User: A glutamate in an exposed loop, with binder side chains gathered around it, marks this site on a Streptomyces AMP-binding enzyme. The binder is a nanobody, and both chains are numbered sequentially.

Target: MENALGAHPGIAEVAVVGAPDERLGEVGVAFVVPVHAQEPPTPAALTAWARERLANFTVPRRFHLVPELPCNASGKVLKTELRRAARDGPAPEAEPADTRRTQRN

Starting nanobody: QVQLAETGGGLVQPGGARTLSCAASESVALLYAMGWYRQAPGKPRELVAEIDYLGTTEYGDSLKGRFTISRDNAANTVNLQMNNLAPEDTALYYCNAIKSVNHEYTDYWGQGTQVTVSS

Co-folded model of the target and the binder:
């Protein structure tokens, strides 16, 4: 799924996680880093593109545009953080806000 | 260049509530984080609230759960709900945004909106 979505010319990076759904049990949620942040593909356009190329049950139900994917020090995507975000609830505080500001170089 | 515009300031009675809104010139979904700082005369600027692109929030220590930050992607705004306001909350409130380019982060600031809580 992620490899097929990565073929989209407007996607720089993508990660897909499962999220609970009352009707379907679990649905796919894609987090997309756009190649061009000022001209990102819309979630509707991404859905249409995926439906033309993927089996219907493998198409993510939701697409979220993000500026980056959260990664650990070795560069591995932190899907636990993405699953928390996909549930639409507030996540536990990951870092103090001032720590993130000191990394702005 | 991210431009930020604050609205919602003004005069408020003690115990009252107010919502501040910050509109951004770029998609709030693609900004790393947005938030609010405040500065009262003669005091340093302090964090009020921040929300990142994953929805993680942080609040300043002195707020005692009275303030709530939220992002509205459809309106392209970040909002601060302030409840049970006291004269100590009187300050100039600044919207802040952090933009990430290749994991290098830059702060942008609005001009600020005044909230005055009458004594």
């Amino acid at each position: 799924m992620e490899n097929a979505l990565g073929a989209h010319p407007g996607i720089a990076e993508v990660a897909v996680v499962g999220a609970p759904d009352e009707r379907l049990g679990e649905v796919g949620v894609a987090f997309v880093v756009p190649v061009h942040a000022q001209e990102p593909p819309t979630p509707a356009a991404l859905t249409a593109w995926a439906r033309e190329r993927l089996a219907n049950f493998t198409v993510p139900r939701r697409f979220h545009l993000v500026p980056e994917l959260p990664c650990n020090a070795s560069g591995k995507v932190l899907k636990t953080e993405l699953r928390r975000a996909a549930r639409d609830g507030p996540a536990p505080e990951a870092e103090p806000a001032d720590t993130r500001r000191t990394q702005r170089n | 260049q991210v431009q930020l515009a604050e609205t919602g300031g003004g005069l408020v009675q003690p115990g009252g509530a107010r919502t501040l809104s910050c509109a951004a010139s770029e998609s709030v979904a693609l900004l790393y984080a947005m938030g609010w700082y405040r500065q009262a005369p003669g005091k340093p600027r302090e964090l009020v609230a921040e929300i990142d692109y994953l929805g993680t929030t942080e609040y300043g220590d002195s707020l005692k759960g009275r303030f709530t930050i939220s992002r509205d992607n459809a309106a392209n705004t970040v909002n601060l709900q302030m409840n049970n306001l006291a004269p100590e909350d009187t300050a100039l409130y600044y919207c802040n945004a952090i933009k990430s380019v290749n994991h290098e982060y830059t702060d942008y600031w609005g001009q600020g909106t005044q909230v005055t809580v009458s004594s």

How do they meet?

Reply: All structures and outcomes here come from computation, not measurement. That glutamate is the target's Glu68. The binder's Tyr32 and His103 pack against it, Ser100 and Tyr105 hydrogen-bond to it, and Tyr53 bonds to its backbone. Nearby, binder Leu30 lies on a patch including target Pro34, Leu65 and Val66, while binder Leu54 rests on target Pro70 and Ala85. Binder Asp107 pairs with target Arg104.

User: For the first step, is Tyr105 to Lys predicted to be better, worse or a tie?

Reply: Far worse. This CDR3 tyrosine hydrogen-bonds to target Glu68, and with lysine the complex has no reliable pose. A positive charge looks suitable beside glutamate, but a flexible chain may be a poor substitute for a rigidly placed hydroxyl.

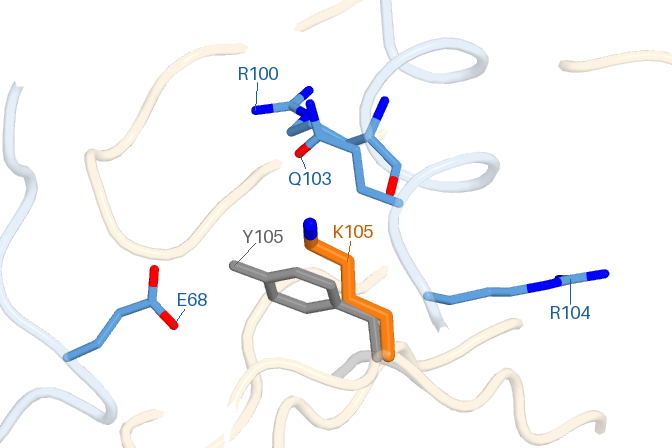
Tyr105 to Lys, overlaid on the earlier pose near target Glu68, Arg100 and Arg104, with the old side chain gray, the new one orange and target residues blue. Here and below, any dashes link polar atoms that lie close in one sampled model; the text goes by what most predictions agree on, which may be fewer bonds.

User: Will Glu50 to Leu with Ile98 to Phe let the binder engage the target more strongly?

Reply: No, much less strongly, by prediction. Neither Glu50 in CDR2 nor Ile98 in CDR3 touches the target consistently, so lost contacts don't explain why the pose becomes uncertain.

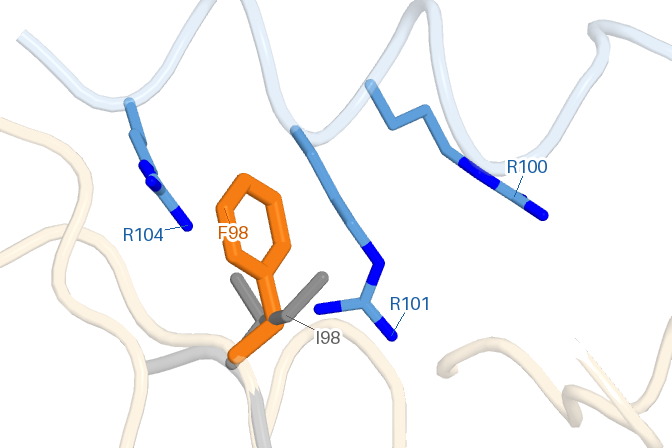
Ile98 to Phe, overlaid on the earlier pose near target Arg100, Arg101 and Arg104.

User: What's Asp107 to Ser likely to do to binding?

Reply: Likely nothing. This CDR3 position loses its salt bridge to target Arg104, the pose shifts, and binder Glu58 pairs with target Arg100. The original bridge seems dispensable, or else the new one compensates. The starting design remains the running best.

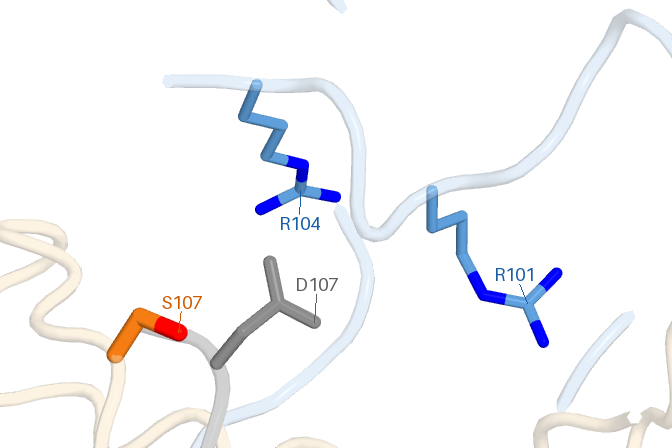
Asp107 to Ser, with target Arg101 and Arg104.

User: Does Ser100 to Arg make this a weaker binder?

Reply: No, predicted binding is essentially unchanged. In CDR3, a hydrogen bond to target Glu68 becomes a salt bridge, but the pose moves and binder His103 stops packing on that glutamate. Gain and loss may cancel.

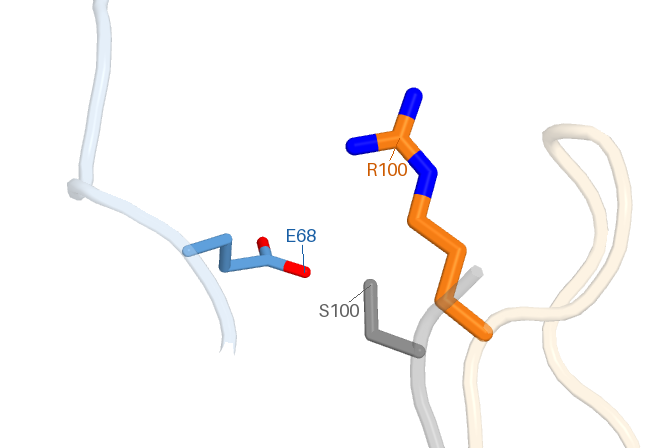
Ser100 to Arg, with target Glu68.

User: Does Tyr105 to Trp give better affinity than the running best has?

Reply: No, poorer predicted affinity. Tryptophan packs on target Arg100 instead of hydrogen-bonding to Glu68, and binder His103 also loses touch with Glu68. Taken with the lysine result, this suggests the position needs tyrosine's particular shape and hydroxyl.

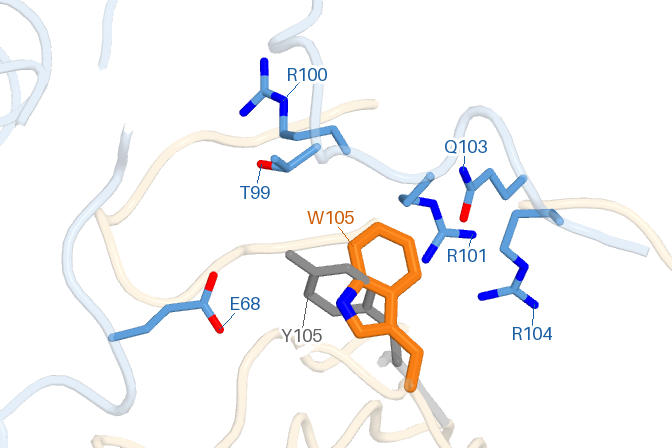
Tyr105 to Trp, with target Glu68, Arg100 and Arg104.

User: How does Ala29 to Ser with Glu104 to Tyr rate: better, worse or a tie?

Reply: Far worse, with no dependable pose predicted. Ala29 in CDR1 only grazes target Leu65, Val66 and Pro67, and binder Glu104 in CDR3 has no lasting contact. Such slight contacts don't account for the loss, and either mutation could be responsible.

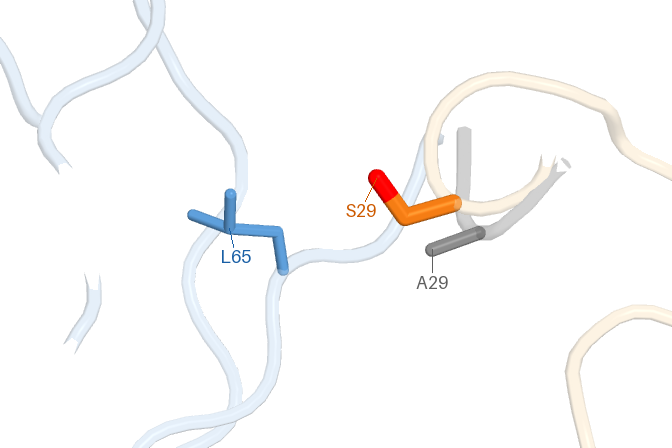
Ala29 to Ser, overlaid on the earlier pose beside target Leu65.

User: Will Leu54 to Trp with Glu104 to Pro strengthen engagement?

Reply: No, it is predicted to be much weaker, and the binder finds no settled position. Tryptophan may be too bulky where CDR2's leucine meets target Pro70 and Ala85. Proline could also distort CDR3, although the glutamate it replaces makes no steady contact.

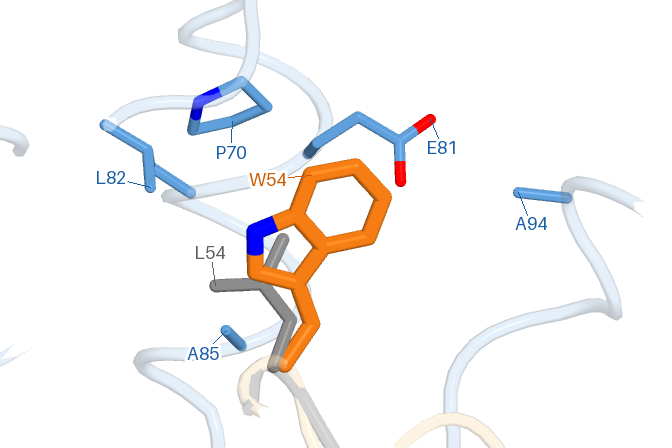
Leu54 to Trp, overlaid on the earlier pose near target Pro70, Leu82 and Ala85.

User: What are Leu31 to Trp and His103 to Arg together likely to do?

Reply: Likely nothing much. Position 31 in CDR1 just brushes target Pro67 with either side chain. Arg103 keeps histidine's packing on target Glu68, adding a salt bridge to it and a hydrogen bond to the Leu69 backbone. The pose shifts, bringing binder Leu54 against target Phe31 and Leu82. These extra contacts yield no net predicted gain, so the pair is not kept.

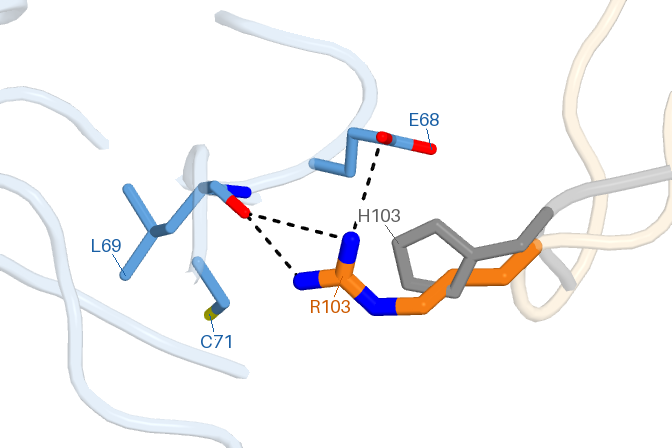
His103 to Arg, with target Glu68, Leu69 and Cys71.

User: Does Ala29 to Lys with Thr56 to Arg weaken binding?

Reply: Yes, the prediction is far weaker, with no trustworthy pose. Lysine puts a long, charged chain by the nonpolar patch at target Leu65, which may suit it badly. Thr56 in CDR2 has no regular contact to lose, but this step cannot separate the two mutations.

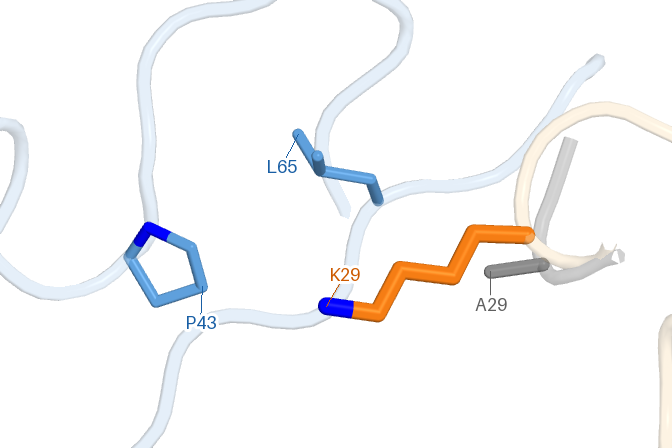
Ala29 to Lys, overlaid on the earlier pose near target Pro43 and Leu65.

User: Does Leu31 to Thr improve affinity over the running best?

Reply: No, computed affinity is about equal. Threonine skims target Pro67 just as leucine and tryptophan do, so this position seems peripheral.

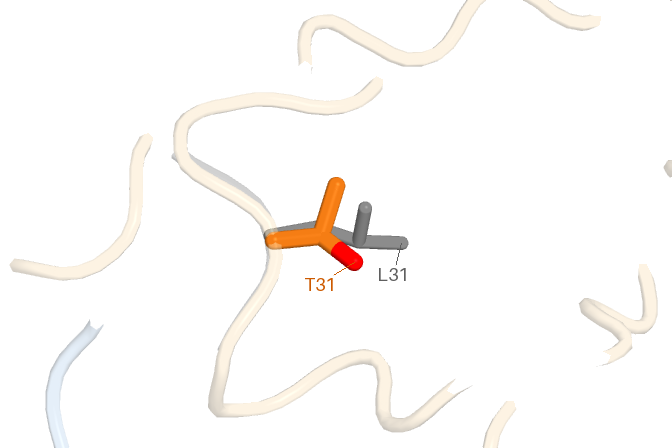
Leu31 to Thr, with no target residue near enough to be drawn.

User: Better, worse or a tie for Ala29 to Phe with Tyr32 to Glu?

Reply: Far worse in the prediction, which no longer places the binder with confidence. In CDR1, the ring lying against target Glu68 becomes a like charge that could repel it. Phenylalanine might also crowd the target around Leu65, where alanine barely reaches.

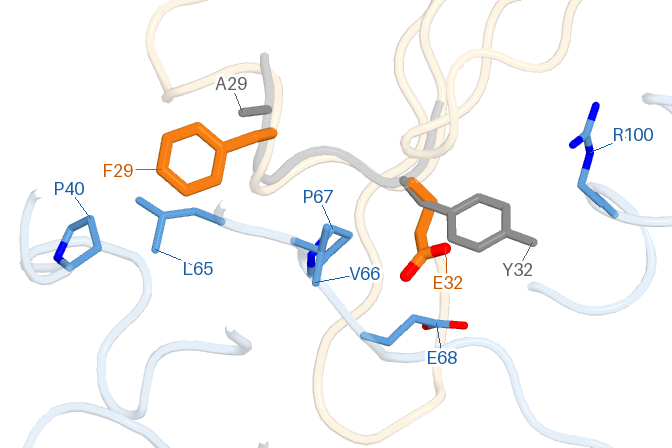
Tyr32 to Glu and Ala29 to Phe, overlaid on the earlier pose near target Leu65, Pro67 and Glu68.

User: Will Tyr53 to Leu make the binder hold the target more strongly?

Reply: No, far less strongly, as modelled, and no clear pose survives. This CDR2 tyrosine lies along target Val66, Pro67 and Glu68 and hydrogen-bonds to the Glu68 backbone. Leucine offers neither a flat ring nor a hydroxyl, and since it is the only mutation, tyrosine itself appears important.

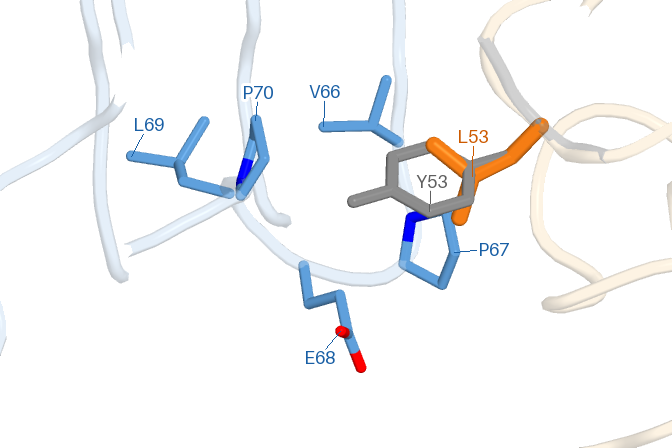
Tyr53 to Leu, overlaid on the earlier pose along target Val66 to Pro70.

User: What is the likely effect of Ala29 to Gly with Asp107 to Tyr?

Reply: Likely next to none. Glycine keeps alanine's light touch on target Leu65, Val66 and Pro67. Tyr107 gives up the bridge to target Arg104 and merely grazes Arg101, another sign that the bridge matters little. The starting design is still the running best.

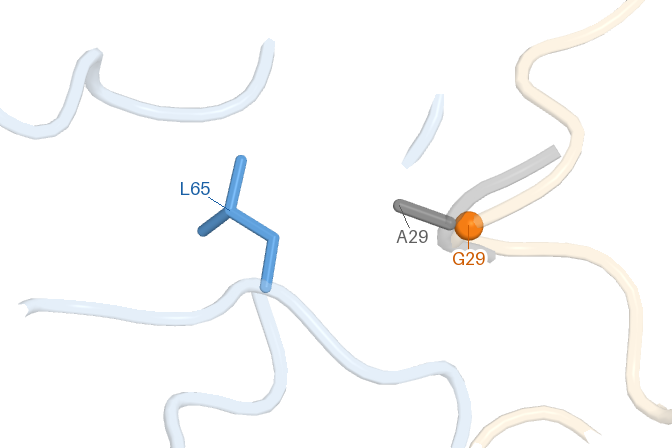
Ala29 to Gly, beside target Leu65.

User: Does Gly55 to Tyr with Thr56 to Arg make a weaker binder?

Reply: No, a stronger one by prediction, and it becomes the running best. Two CDR2 positions without steady contacts now reach the target. Tyr55 packs on its Gly89 and Pro90, a flat surface suited to a ring. Arg56 forms a salt bridge with target Glu81 and packs on Arg84, despite their like charges. The pose shifts, so binder Leu54 gains target Leu82 while Tyr53 loses its backbone hydrogen bond. The wider footprint probably helps, though neither mutation can claim the credit alone. Arg56 is tolerated here, which points to Lys29 as the likelier trouble in their earlier pairing.

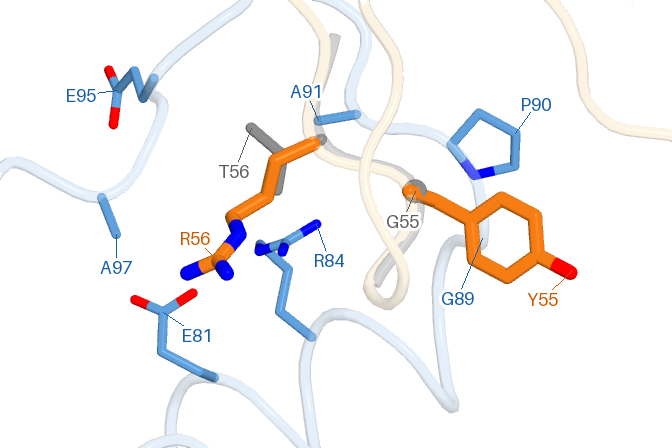
Gly55 to Tyr and Thr56 to Arg, with target Glu81, Arg84, Gly89 and Pro90.

User: Does Leu54 to Pro with Asp107 to Lys give better affinity than this running best?

Reply: No, much poorer predicted affinity, without a credible pose. Leu54 now nestles among target Phe31, Pro70, Leu82 and Ala85, and its backbone hydrogen-bonds to Arg84. Proline would fill less of that pocket and constrain the loop. Asp107 has no steady contact by now, but lysine there could be repelled by the target's arginines.

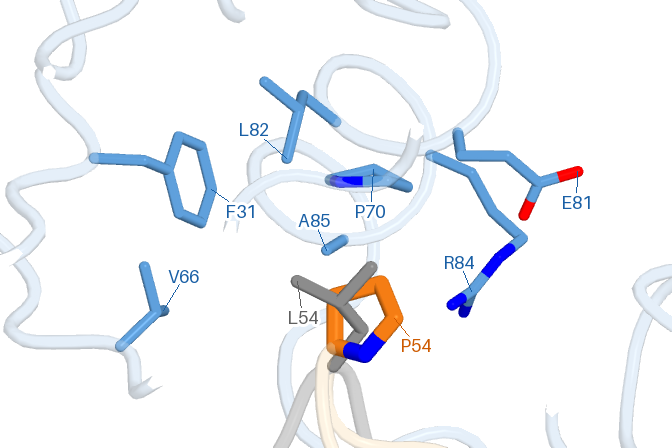
Leu54 to Pro, with target Phe31, Pro70, Leu82 and Ala85.

User: Is Leu54 to Glu with Ile98 to Leu better, worse or a tie?

Reply: Far worse, with the computed pose again unreliable. Burying glutamate in leucine's nonpolar pocket would be costly, making it the likelier cause. Still, binder Ile98, though it lacks steady contacts, is not cleared.

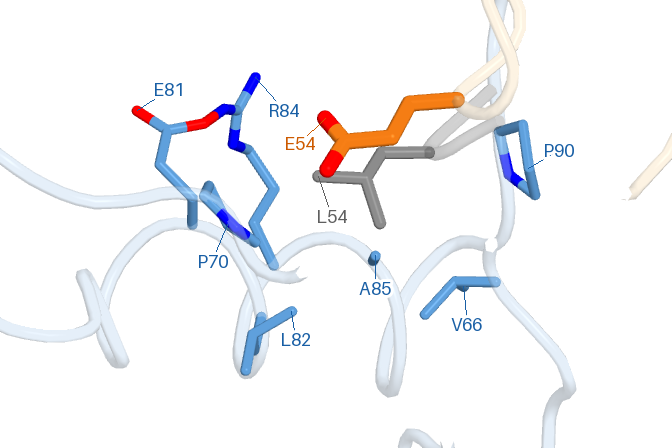
Leu54 to Glu, with target Pro70, Glu81, Leu82 and Ala85.

User: Will Tyr32 to Gln with Leu54 to Asn give stronger engagement?

Reply: No, far weaker is expected, and no convincing pose emerges. Glutamine removes the ring against target Glu68, while asparagine brings a polar amide to the pocket by Pro70 and Leu82. Either could be enough.

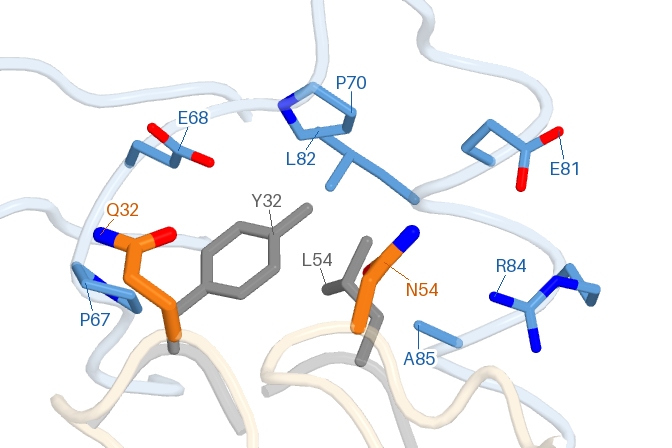
Tyr32 to Gln and Leu54 to Asn, with target Glu68, Pro70 and Leu82.

User: What's Leu54 to Met likely to do?

Reply: Likely diminish binding. Methionine packs on target Pro70, Glu81 and Leu82, but loses Phe31, Ala85 and the backbone bond to Arg84. Binder Arg56 also stops packing on Arg84, and a new bridge from binder Glu50 to target Arg101 doesn't make up the difference. The pocket seems to prefer leucine's branched shape as well as its nonpolar character.

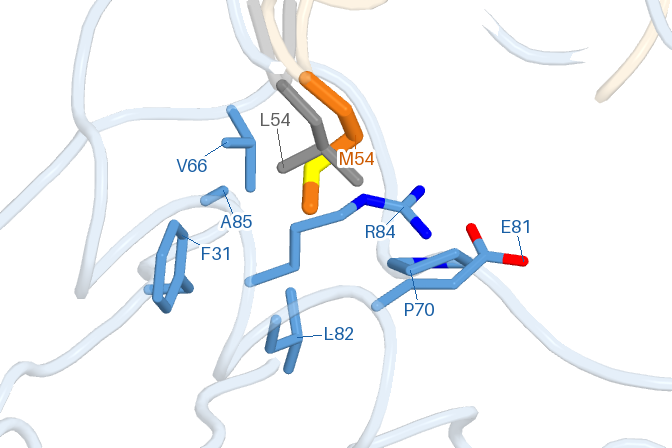
Leu54 to Met, with target Phe31, Pro70, Leu82 and Ala85.

User: Does His103 to Arg on its own weaken the running best?

Reply: No, it strengthens predicted binding and is carried forward. Arginine keeps the packing on target Glu68, forms a salt bridge with it and hydrogen-bonds to the Leu69 backbone. Its long chain and charged tip suit all three roles, and binder Tyr105 now packs on Glu68 too. The earlier tie with this mutation included Trp31 and lacked the CDR2 changes, and either difference might explain the contrast.

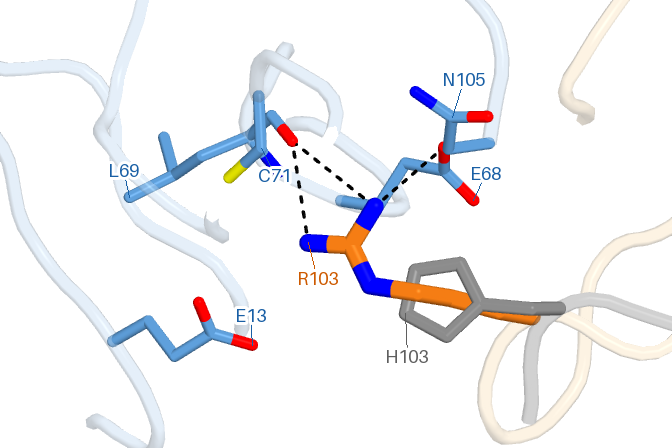
His103 to Arg, with target Glu13, Glu68, Leu69 and Cys71.

User: Which design is best overall?

Reply: The one carrying Gly55 to Tyr, Thr56 to Arg and His103 to Arg. It is predicted to bind far better than the start, with a confidently modelled interface.

Final nanobody: QVQLAETGGGLVQPGGARTLSCAASESVALLYAMGWYRQAPGKPRELVAEIDYLYRTEYGDSLKGRFTISRDNAANTVNLQMNNLAPEDTALYYCNAIKSVNREYTDYWGQGTQVTVSS

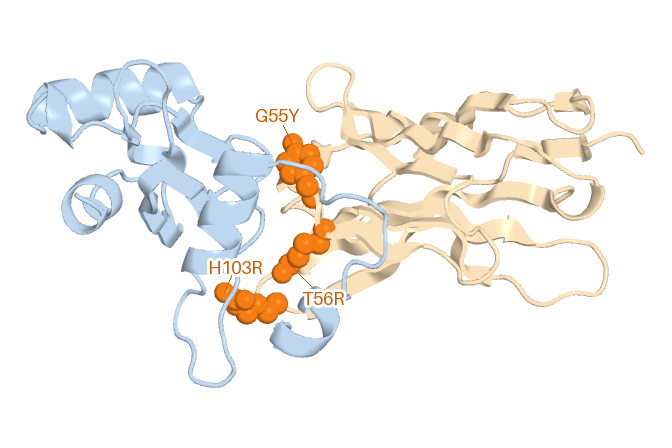
The whole final complex, with the target pale blue, the binder pale orange and the side chains that differ from the start as orange spheres.

User: What does this target want from a binder?

Reply: The predictions favor surrounding target Glu68 with rings and hydrogen-bond donors: tyrosines at binder positions 32, 53 and 105, serine at 100 and arginine at 103. Tyr53 has its bond to the Glu68 backbone again in the final design. A positive charge needs the right placement, since it helps at 103, is neutral at 100 and is costly at 105.

On either side, they favor nonpolar packing. Binder Leu30, never varied, covers target Pro34, Ala37, Leu65 and Val66, while binder Leu54 fits against Pro70, Leu82 and Ala85. Tyr55 with Arg56 extends the interface toward target Gly89 and Pro90, although Arg56 ends up near the like-charged Arg84 without its Glu81 bridge. Binder positions 31 and 107 tolerate some variety.

The predictions argue against replacing Tyr53, Leu54 or Tyr105. More tentatively, because the evidence comes from paired mutations, they favor keeping the ring at 32 and nothing larger than alanine at 29.